# Shaping a minibinder against a Micrococcales glutaredoxin family protein

Our target was a glutaredoxin family protein from Micrococcales, possibly just one domain of it: MIDVVMYQRPGCHLCDDARGVLTAVVAEARAAGTAVTVREVDIDQDAALRDRYGELVPVIAVEGDPVCQWWADADRLRRAIDRVAGR

Our starting point was this 92-residue minibinder: EDAFERYLEIMEDFYERELRRNLEREGLSSPELERLLREQVRMLKQLYDEVIDDIEDSEEREYLKNMLRAMMDFLQDVWDDYRRRRRRRKRR

Predicted structure:
């Protein structure tokens, strides 16, 4: 089970766009048989998260390693998931 | 005034003056370069939000979004190079 986390903030249009990209890539991975879990973390719920991620969101991490920040790239995200899955 | 043309001019000016500064600023300390990059990202994110809010025509909006994506990709490359250099120094 591959763990994917998106750090995001409500009201962020870049985060909305990144969510669309992430959703599409995860759907592709699941259709190919890859077990993926997706979580979103609202950084505004925690002062430490705001300090760490405030200017970086959206941040997408695969198995704890950030692979995208600011702008989601479907190819980069797909490659990161494939790499962890051993594809 | 045409909002599309106004944003197009703003983004072209940003590219020519702000983004190229990252390649031409020799001697910046790591904290200074990081601060510059974070400020530039903040300004591009604000422009992105303004384009979504202000440009009603979907084709014009998508065109500007693609330009902003290209600018963000450039900053991502600068950021990745900066982070790579920091990791090499830290290993010593």
């Amino acid at each position: 089970m591959i763990d994917v986390v998106m750090y995001q903030r409500p009201g962020c249009h870049l985060c909305d766009d990144a969510r669309g990209v992430l959703t599409a890539v995860v759907a592709e991975a699941r259709a190919a048989g890859t077990a993926v879990t997706v979580r979103e973390v609202d950084i505004d719920q925690d002062a430490a998260l705001r300090d760490r991620y405030g200017e970086l969101v959206p941040v997408i991490a695969v198995e704890g390693d950030p692979v995208c920040q600011w702008w989601a790239d479907a190819d980069r995200l797909r490659r990161a998931i494939d790499r962890v899955a051993g594809r | 005034e045409d909002a599309f043309e106004r944003y197009l001019e703003i983004m072209e000016d940003f590219y020519e003056r702000e983004l190229r500064r990252n390649l031409e600023r020799e001697g910046l300390s790591s904290p200074e370069l990081e601060r510059l990059l974070r400020e530039q990202v903040r300004m591009l994110k604000q422009l992105y939000d303004e384009v979504i809010d202000d440009i009603e025509d979907s084709e014009e909006r998508e065109y500007l979004k693609n330009m902003l994506r290209a600018m963000m990709d450039f900053l991502q490359d600068v950021w990745d190079d900066y982070r790579r250099r920091r990791r090499r120094r830290k290993r010593r």

Let's get our bearings at the site. The target offered helical residues H13, L14 and D17, another helical stretch bearing E55 and L56, and a strand residue, Q69, leading into a loop with two tryptophans, W70 and W71. The binder's helix 2 lay against H13, L14, D17 and E55 and reached both tryptophans, which its helix 3 also contacted.

Every structure and outcome here came from a structural model, so treat them as plausible predictions that no measurement has checked. Each variant was built on the best binder so far, which I'll call the working design, and compared with it.

## Helix 2 beside W70 and L14

The V41G variant, altered in helix 2, was predicted to gain strength over the starting design. The valine had packed on target W70, which the glycine hardly reached. Elsewhere, though, binder R38 settled on target L56, binder M72 on L14 and binder L75 on W70, while binder K65 lost its salt bridge to D17. Glycine usually costs a helix some stability, so my inference is that removing the side chain paid for itself by letting the surfaces fit more closely. This became the working design.

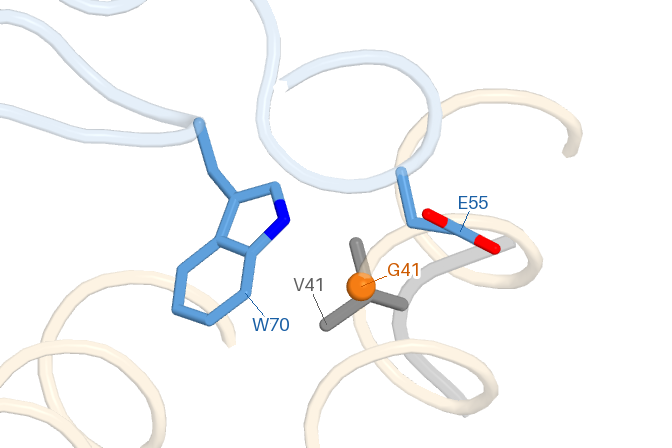
Binder V41G beside target E55 and W70, with the old side chain in gray, the new one in orange and the target's residues in blue. The close-ups each come from a single predicted structure, whose polar contacts are dashed; only those that persist from model to model count as bonds in the text.

Once K45R was made, one turn along helix 2, the modelled interaction was strengthened. The lysine had packed on target L14; the arginine covered V57 as well, and binder R42 came to rest on target E55. Arginine's longer reach and broad, flat tip may have been worth the price of sitting near a like charge, target R9. We carried K45R forward.

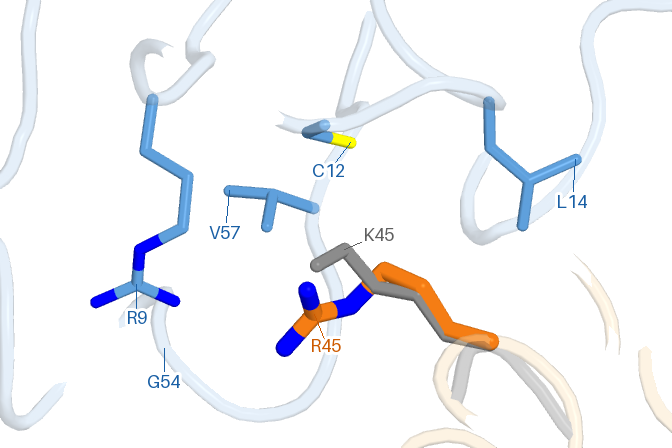
Binder K45R with target R9, L14 and V57.

Following L37Q, also in helix 2, the binder was predicted to bind far more weakly. The leucine had only grazed target W70, and with glutamine the model could not place the binder reliably. So faint a contact doesn't explain so large a loss; perhaps the leucine supported the binder's own fold. L37 stayed.

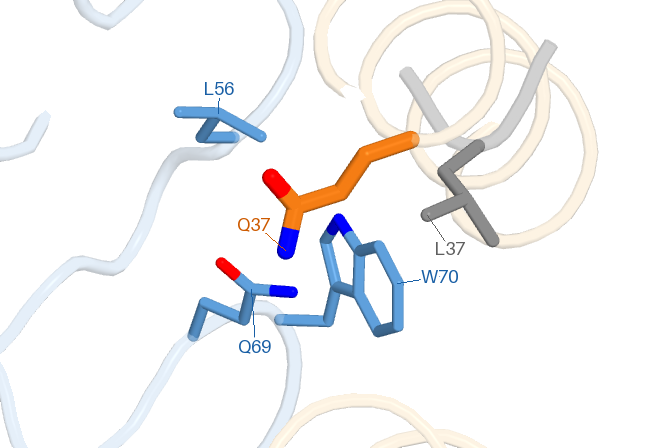
Binder L37Q near target L56, Q69 and W70.

## The contacts at Q69 and H13

Over in helix 3, the Q76R variant lost predicted strength against the working design. The glutamine had hydrogen-bonded to both the backbone and side chain of target Q69, while packing on that residue and on the target's own R76. Arginine gave up the Q69 contacts for a salt bridge to target D73, and brought its positive charge close to target R76. Binder R45 picked up target C12, but binder R42 left E55. A neutral amide, able both to donate and to accept hydrogen bonds, seemed the better match, and we kept it.

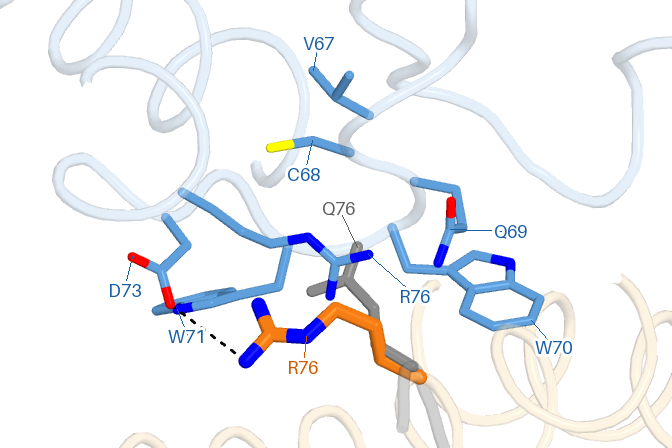
Binder Q76R among target Q69, D73 and R76.

Once L37A/K65H/Q76M were made, spanning helices 2 and 3, the computed interaction was severely undermined, and no dependable pose emerged. Binder K65 had held no steady contact, L37 had brushed target W70, and Q76 had made hydrogen bonds to target Q69 that a methionine could not reproduce. With the substitutions arriving together, we couldn't apportion the damage, and none was kept.

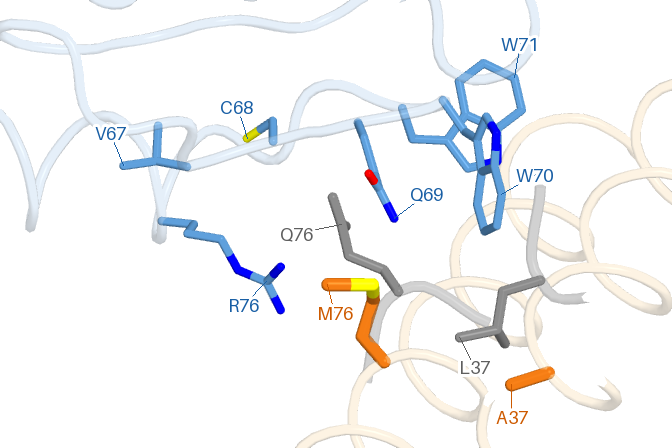
Binder Q76M and L37A, with target Q69, W70 and R76.

Following D49Y, in helix 2, predicted binding was much weaker. The aspartate had packed on target H13 and hydrogen-bonded to its backbone; with tyrosine, the binder's position became uncertain. A short carboxylate is a good partner for an exposed backbone amide, and a large ring probably could neither take over that job nor fit the space. D49 remained.

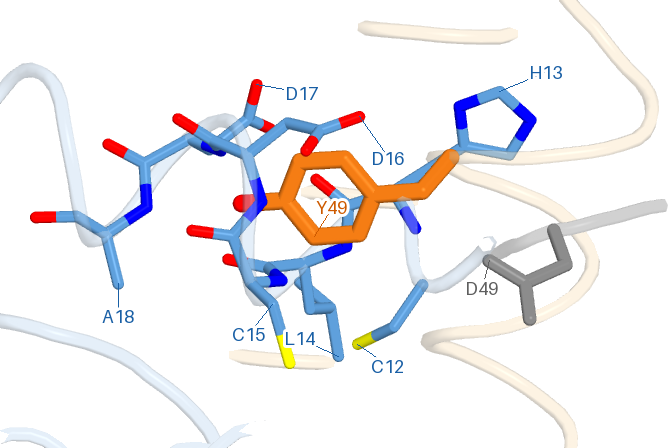
Binder D49Y, laid onto the earlier design's pose, beside target C12, H13 and L14.

The D49G/D53V/Q76N variant, again spanning helices 2 and 3, was expected to lose strength against the working design. Glycine 49 gave up the backbone hydrogen bond to target H13, and valine 53 replaced its predecessor's hydrogen bond to H13 with simple packing. Asparagine 76 kept the bonds to target Q69 but no longer packed on target R76. Binder R45 and M72 gained contacts, while binder R38, R42 and I52 lost some. The weakened hold on H13 was a plausible cause, though nothing isolated it, and we set this variant aside.

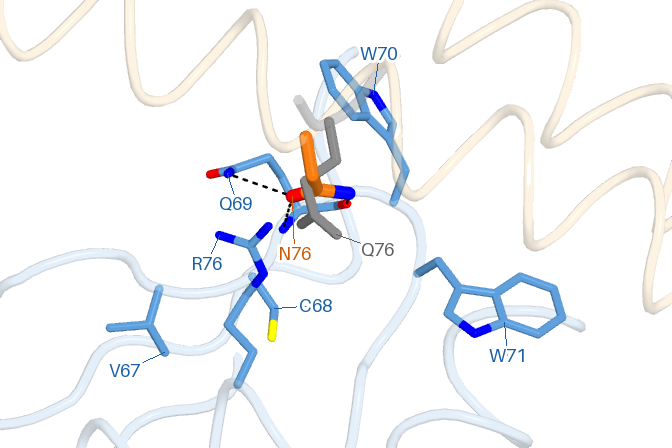
Binder Q76N with target Q69, W70 and R76.

Once Y48H/D73L/L75V were made, the modelled interaction was undermined. In helix 2, the tyrosine had spanned target H13, L14, D17 and W71. The smaller histidine still packed on H13 and L14 and hydrogen-bonded to D17, but fell short of W71. In helix 3, leucine 73 packed on W71, which the aspartate had scarcely touched, and valine 75 stayed on W70. Binder I52 also slipped off H13, although binder R45, D49 and D53 made new contacts. Losing the tyrosine's reach may have mattered, but any of these substitutions could have contributed, and all were dropped.

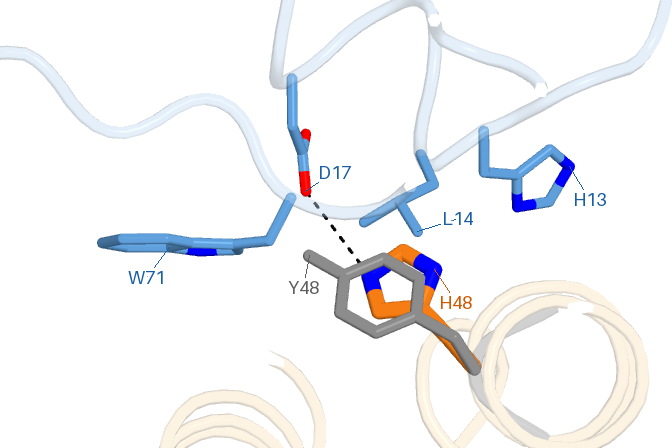
Binder Y48H against target H13, L14, D17 and W71.

## Either side of W70

Following L75Y alone, in helix 3, the binder was predicted to bind more weakly. Both leucine and tyrosine packed on target W70, so the contacts didn't account for the difference. Possibly a rigid ring with a polar tip fitted less comfortably than an aliphatic chain. We kept the leucine.

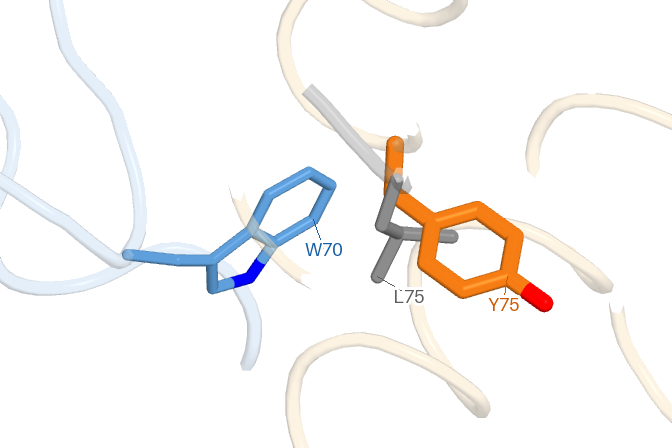
Binder L75Y beside target W70.

Next door, the Q76L variant lost a great deal of predicted strength, and the model found no convincing arrangement of the complex. Leucine is close to glutamine in size, but its side chain cannot hydrogen-bond to target Q69. Together with the arginine result, this suggested that the amide's hydrogen bonds mattered more than its bulk. Q76 stayed in place.

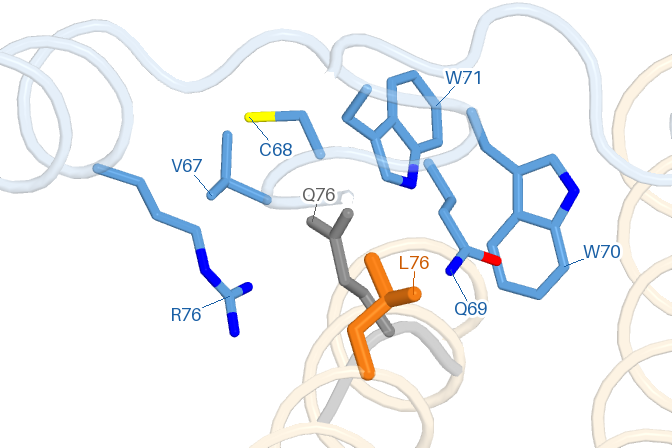
Binder Q76L near target Q69, W70 and R76.

Once G41F was made, back in helix 2, the computed interaction was badly undermined. The glycine had lain just within reach of target E55 and W70; with phenylalanine there was no trustworthy pose. If even valine had held the surfaces apart, a phenyl ring would presumably have crowded them much more. The glycine was retained.

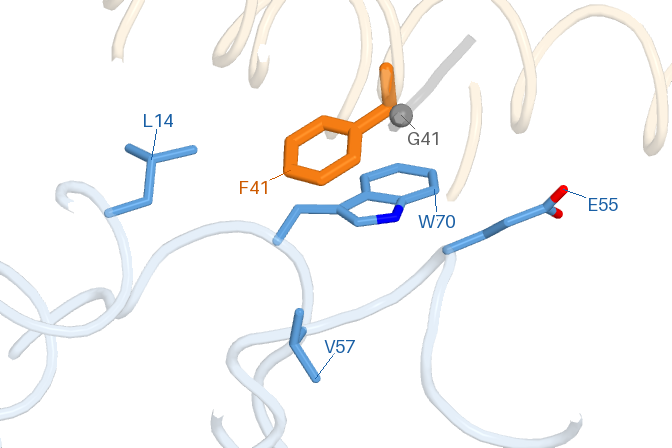
Binder G41F with target L14, E55, V57 and W70.

## From H13 across to the tryptophans

Following M11L/I52M/D54E, the binder was predicted to bind more strongly. Position 11, in helix 1, and position 54, in helix 2, had no steady target contact before or after. Position 52, also in helix 2, packed on target H13 as either isoleucine or methionine. The contacts therefore left the gain unexplained. Flexible methionine may have adapted better to the histidine ring, or the substitutions may have steadied the binder's helices. They entered the working design as a set.

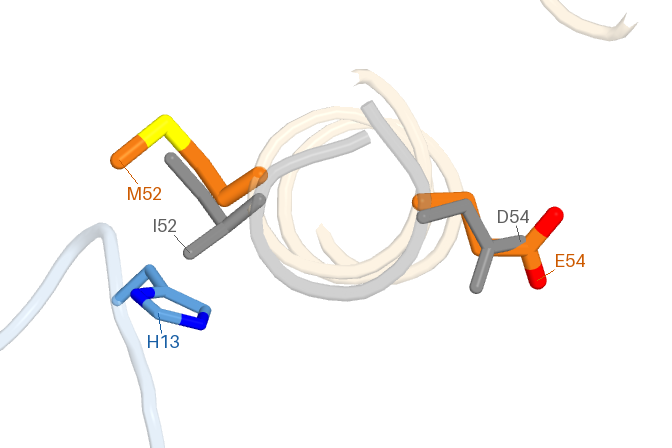
Binder I52M and D54E, with target H13.

The L75M variant, in helix 3, kept roughly the predicted strength of the working design. Methionine packed on target W70 just as leucine had, which suggested that either medium-sized, nonpolar chain could do the job. With no clear advantage to switching, we stayed with leucine.

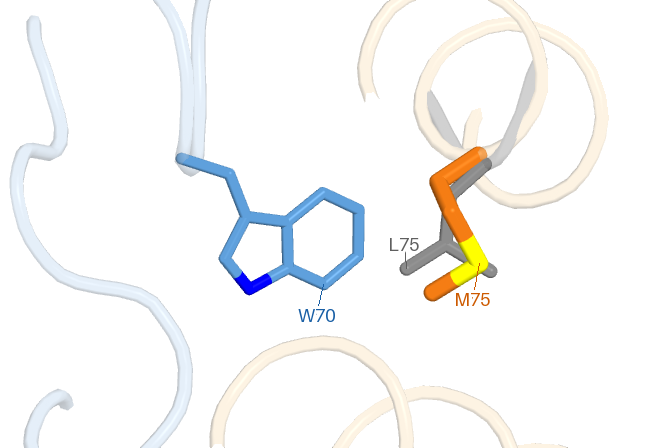
Binder L75M beside target W70.

Once L75Y was made in this newer background, the modelled interaction was undermined. This time the tyrosine made only glancing contact with target W70, where leucine had packed against it. Two backgrounds now pointed the same way: the position seemed to prefer an aliphatic chain to tyrosine's ring. L75 was kept.

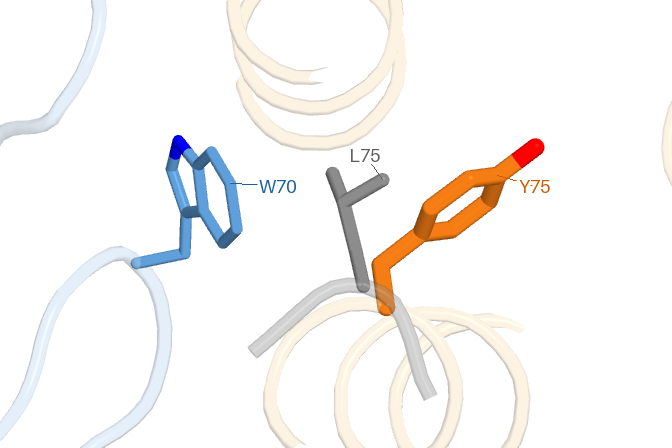
Binder L75Y, in the newer background, with target W70.

Following G41I/W79M/D80L, predicted binding was far weaker. Isoleucine 41 put bulk back on helix 2 and packed on target W70. In helix 3, the tryptophan at 79 had covered target L56, Q69 and W70 and hydrogen-bonded to Q69, whereas methionine reached only W70. Leucine 80 gave up the aspartate's salt bridge to target R76. Binder R42 and K65 gained salt bridges to target E55 and D17, but R42 lost its packing on E55, and binder R38 lost its hold on target R52 and L56. Crowding, reduced coverage and the missing charge could each have contributed, and we adopted none of these substitutions.

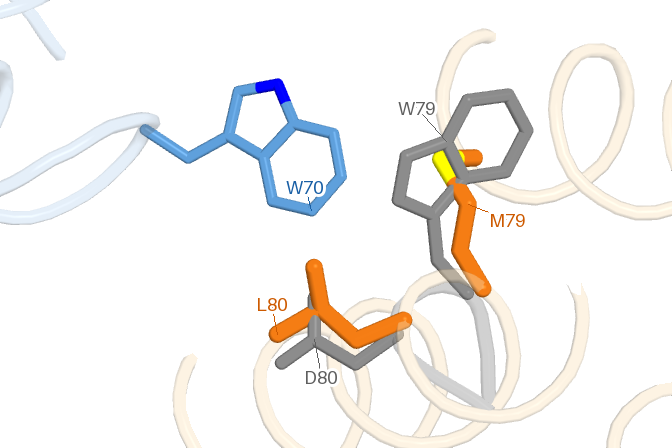
Binder W79M and D80L near target W70, with the old binder laid onto the new pose.

The M72F variant, in helix 3, gained predicted strength over the working design. The methionine had packed on target L14 and W71; phenylalanine held both and added W70. A flat, nonpolar ring probably suited this hydrophobic patch because it could meet the leucine and both tryptophans at once. We carried it forward.

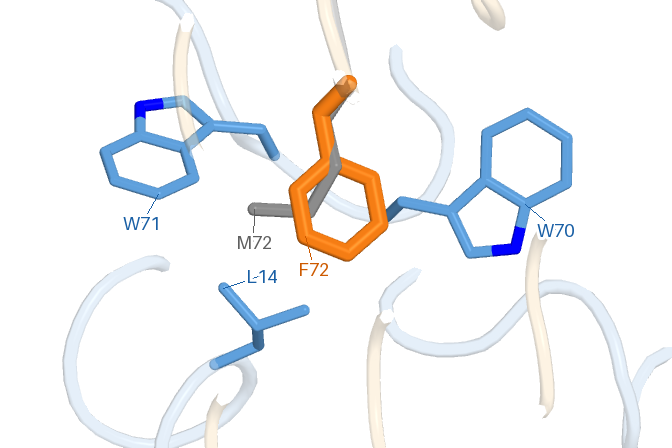
Binder M72F against target L14, W70 and W71.

## What this target wants from a binder

The best design overall carried M11L/V41G/K45R/I52M/D54E/M72F. It had a confidently modelled interface and was predicted to bind far more strongly than the starting design.

Its sequence was: EDAFERYLEILEDFYERELRRNLEREGLSSPELERLLREQGRMLRQLYDEVMDEIEDSEEREYLKNMLRAMFDFLQDVWDDYRRRRRRRKRR

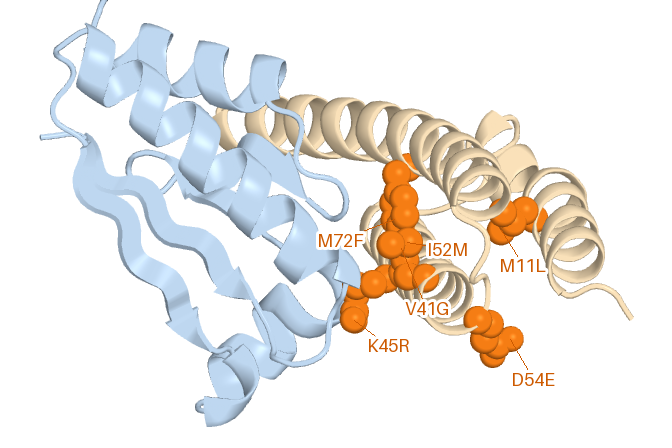
The whole final complex, with the target in pale blue, the binder in pale orange and the side chains that differ from the start as orange spheres.

So what should you take away? The predictions favored close, nonpolar coverage of target L14, W70 and W71, with phenylalanine at binder position 72 and leucine or methionine at 75. They favored glycine at 41, apparently to leave room, and arginine at 45 to reach target L14 and V57. Binder Y48 and W79 also spread large aromatic rings across the site, although they were only ever replaced alongside other residues.

Around that patch, the predictions favored well-matched polar groups: a short carboxylate at binder position 49 for the backbone of target H13, and glutamine at 76 for target Q69. Binder M52 and D53 added to the hold on H13. Salt bridges from binder R38, R69, D80 and R83 to target E55, D73, R76 and D65, respectively, completed the modelled interface, though none was tested on its own.

The things to avoid, by these predictions, were bulk at binder position 41, tyrosine at 49 or 75, and a positive or nonpolar side chain at 76. They also favored leaving binder L37 alone, a reminder that a residue can matter greatly while making almost no contact with the target.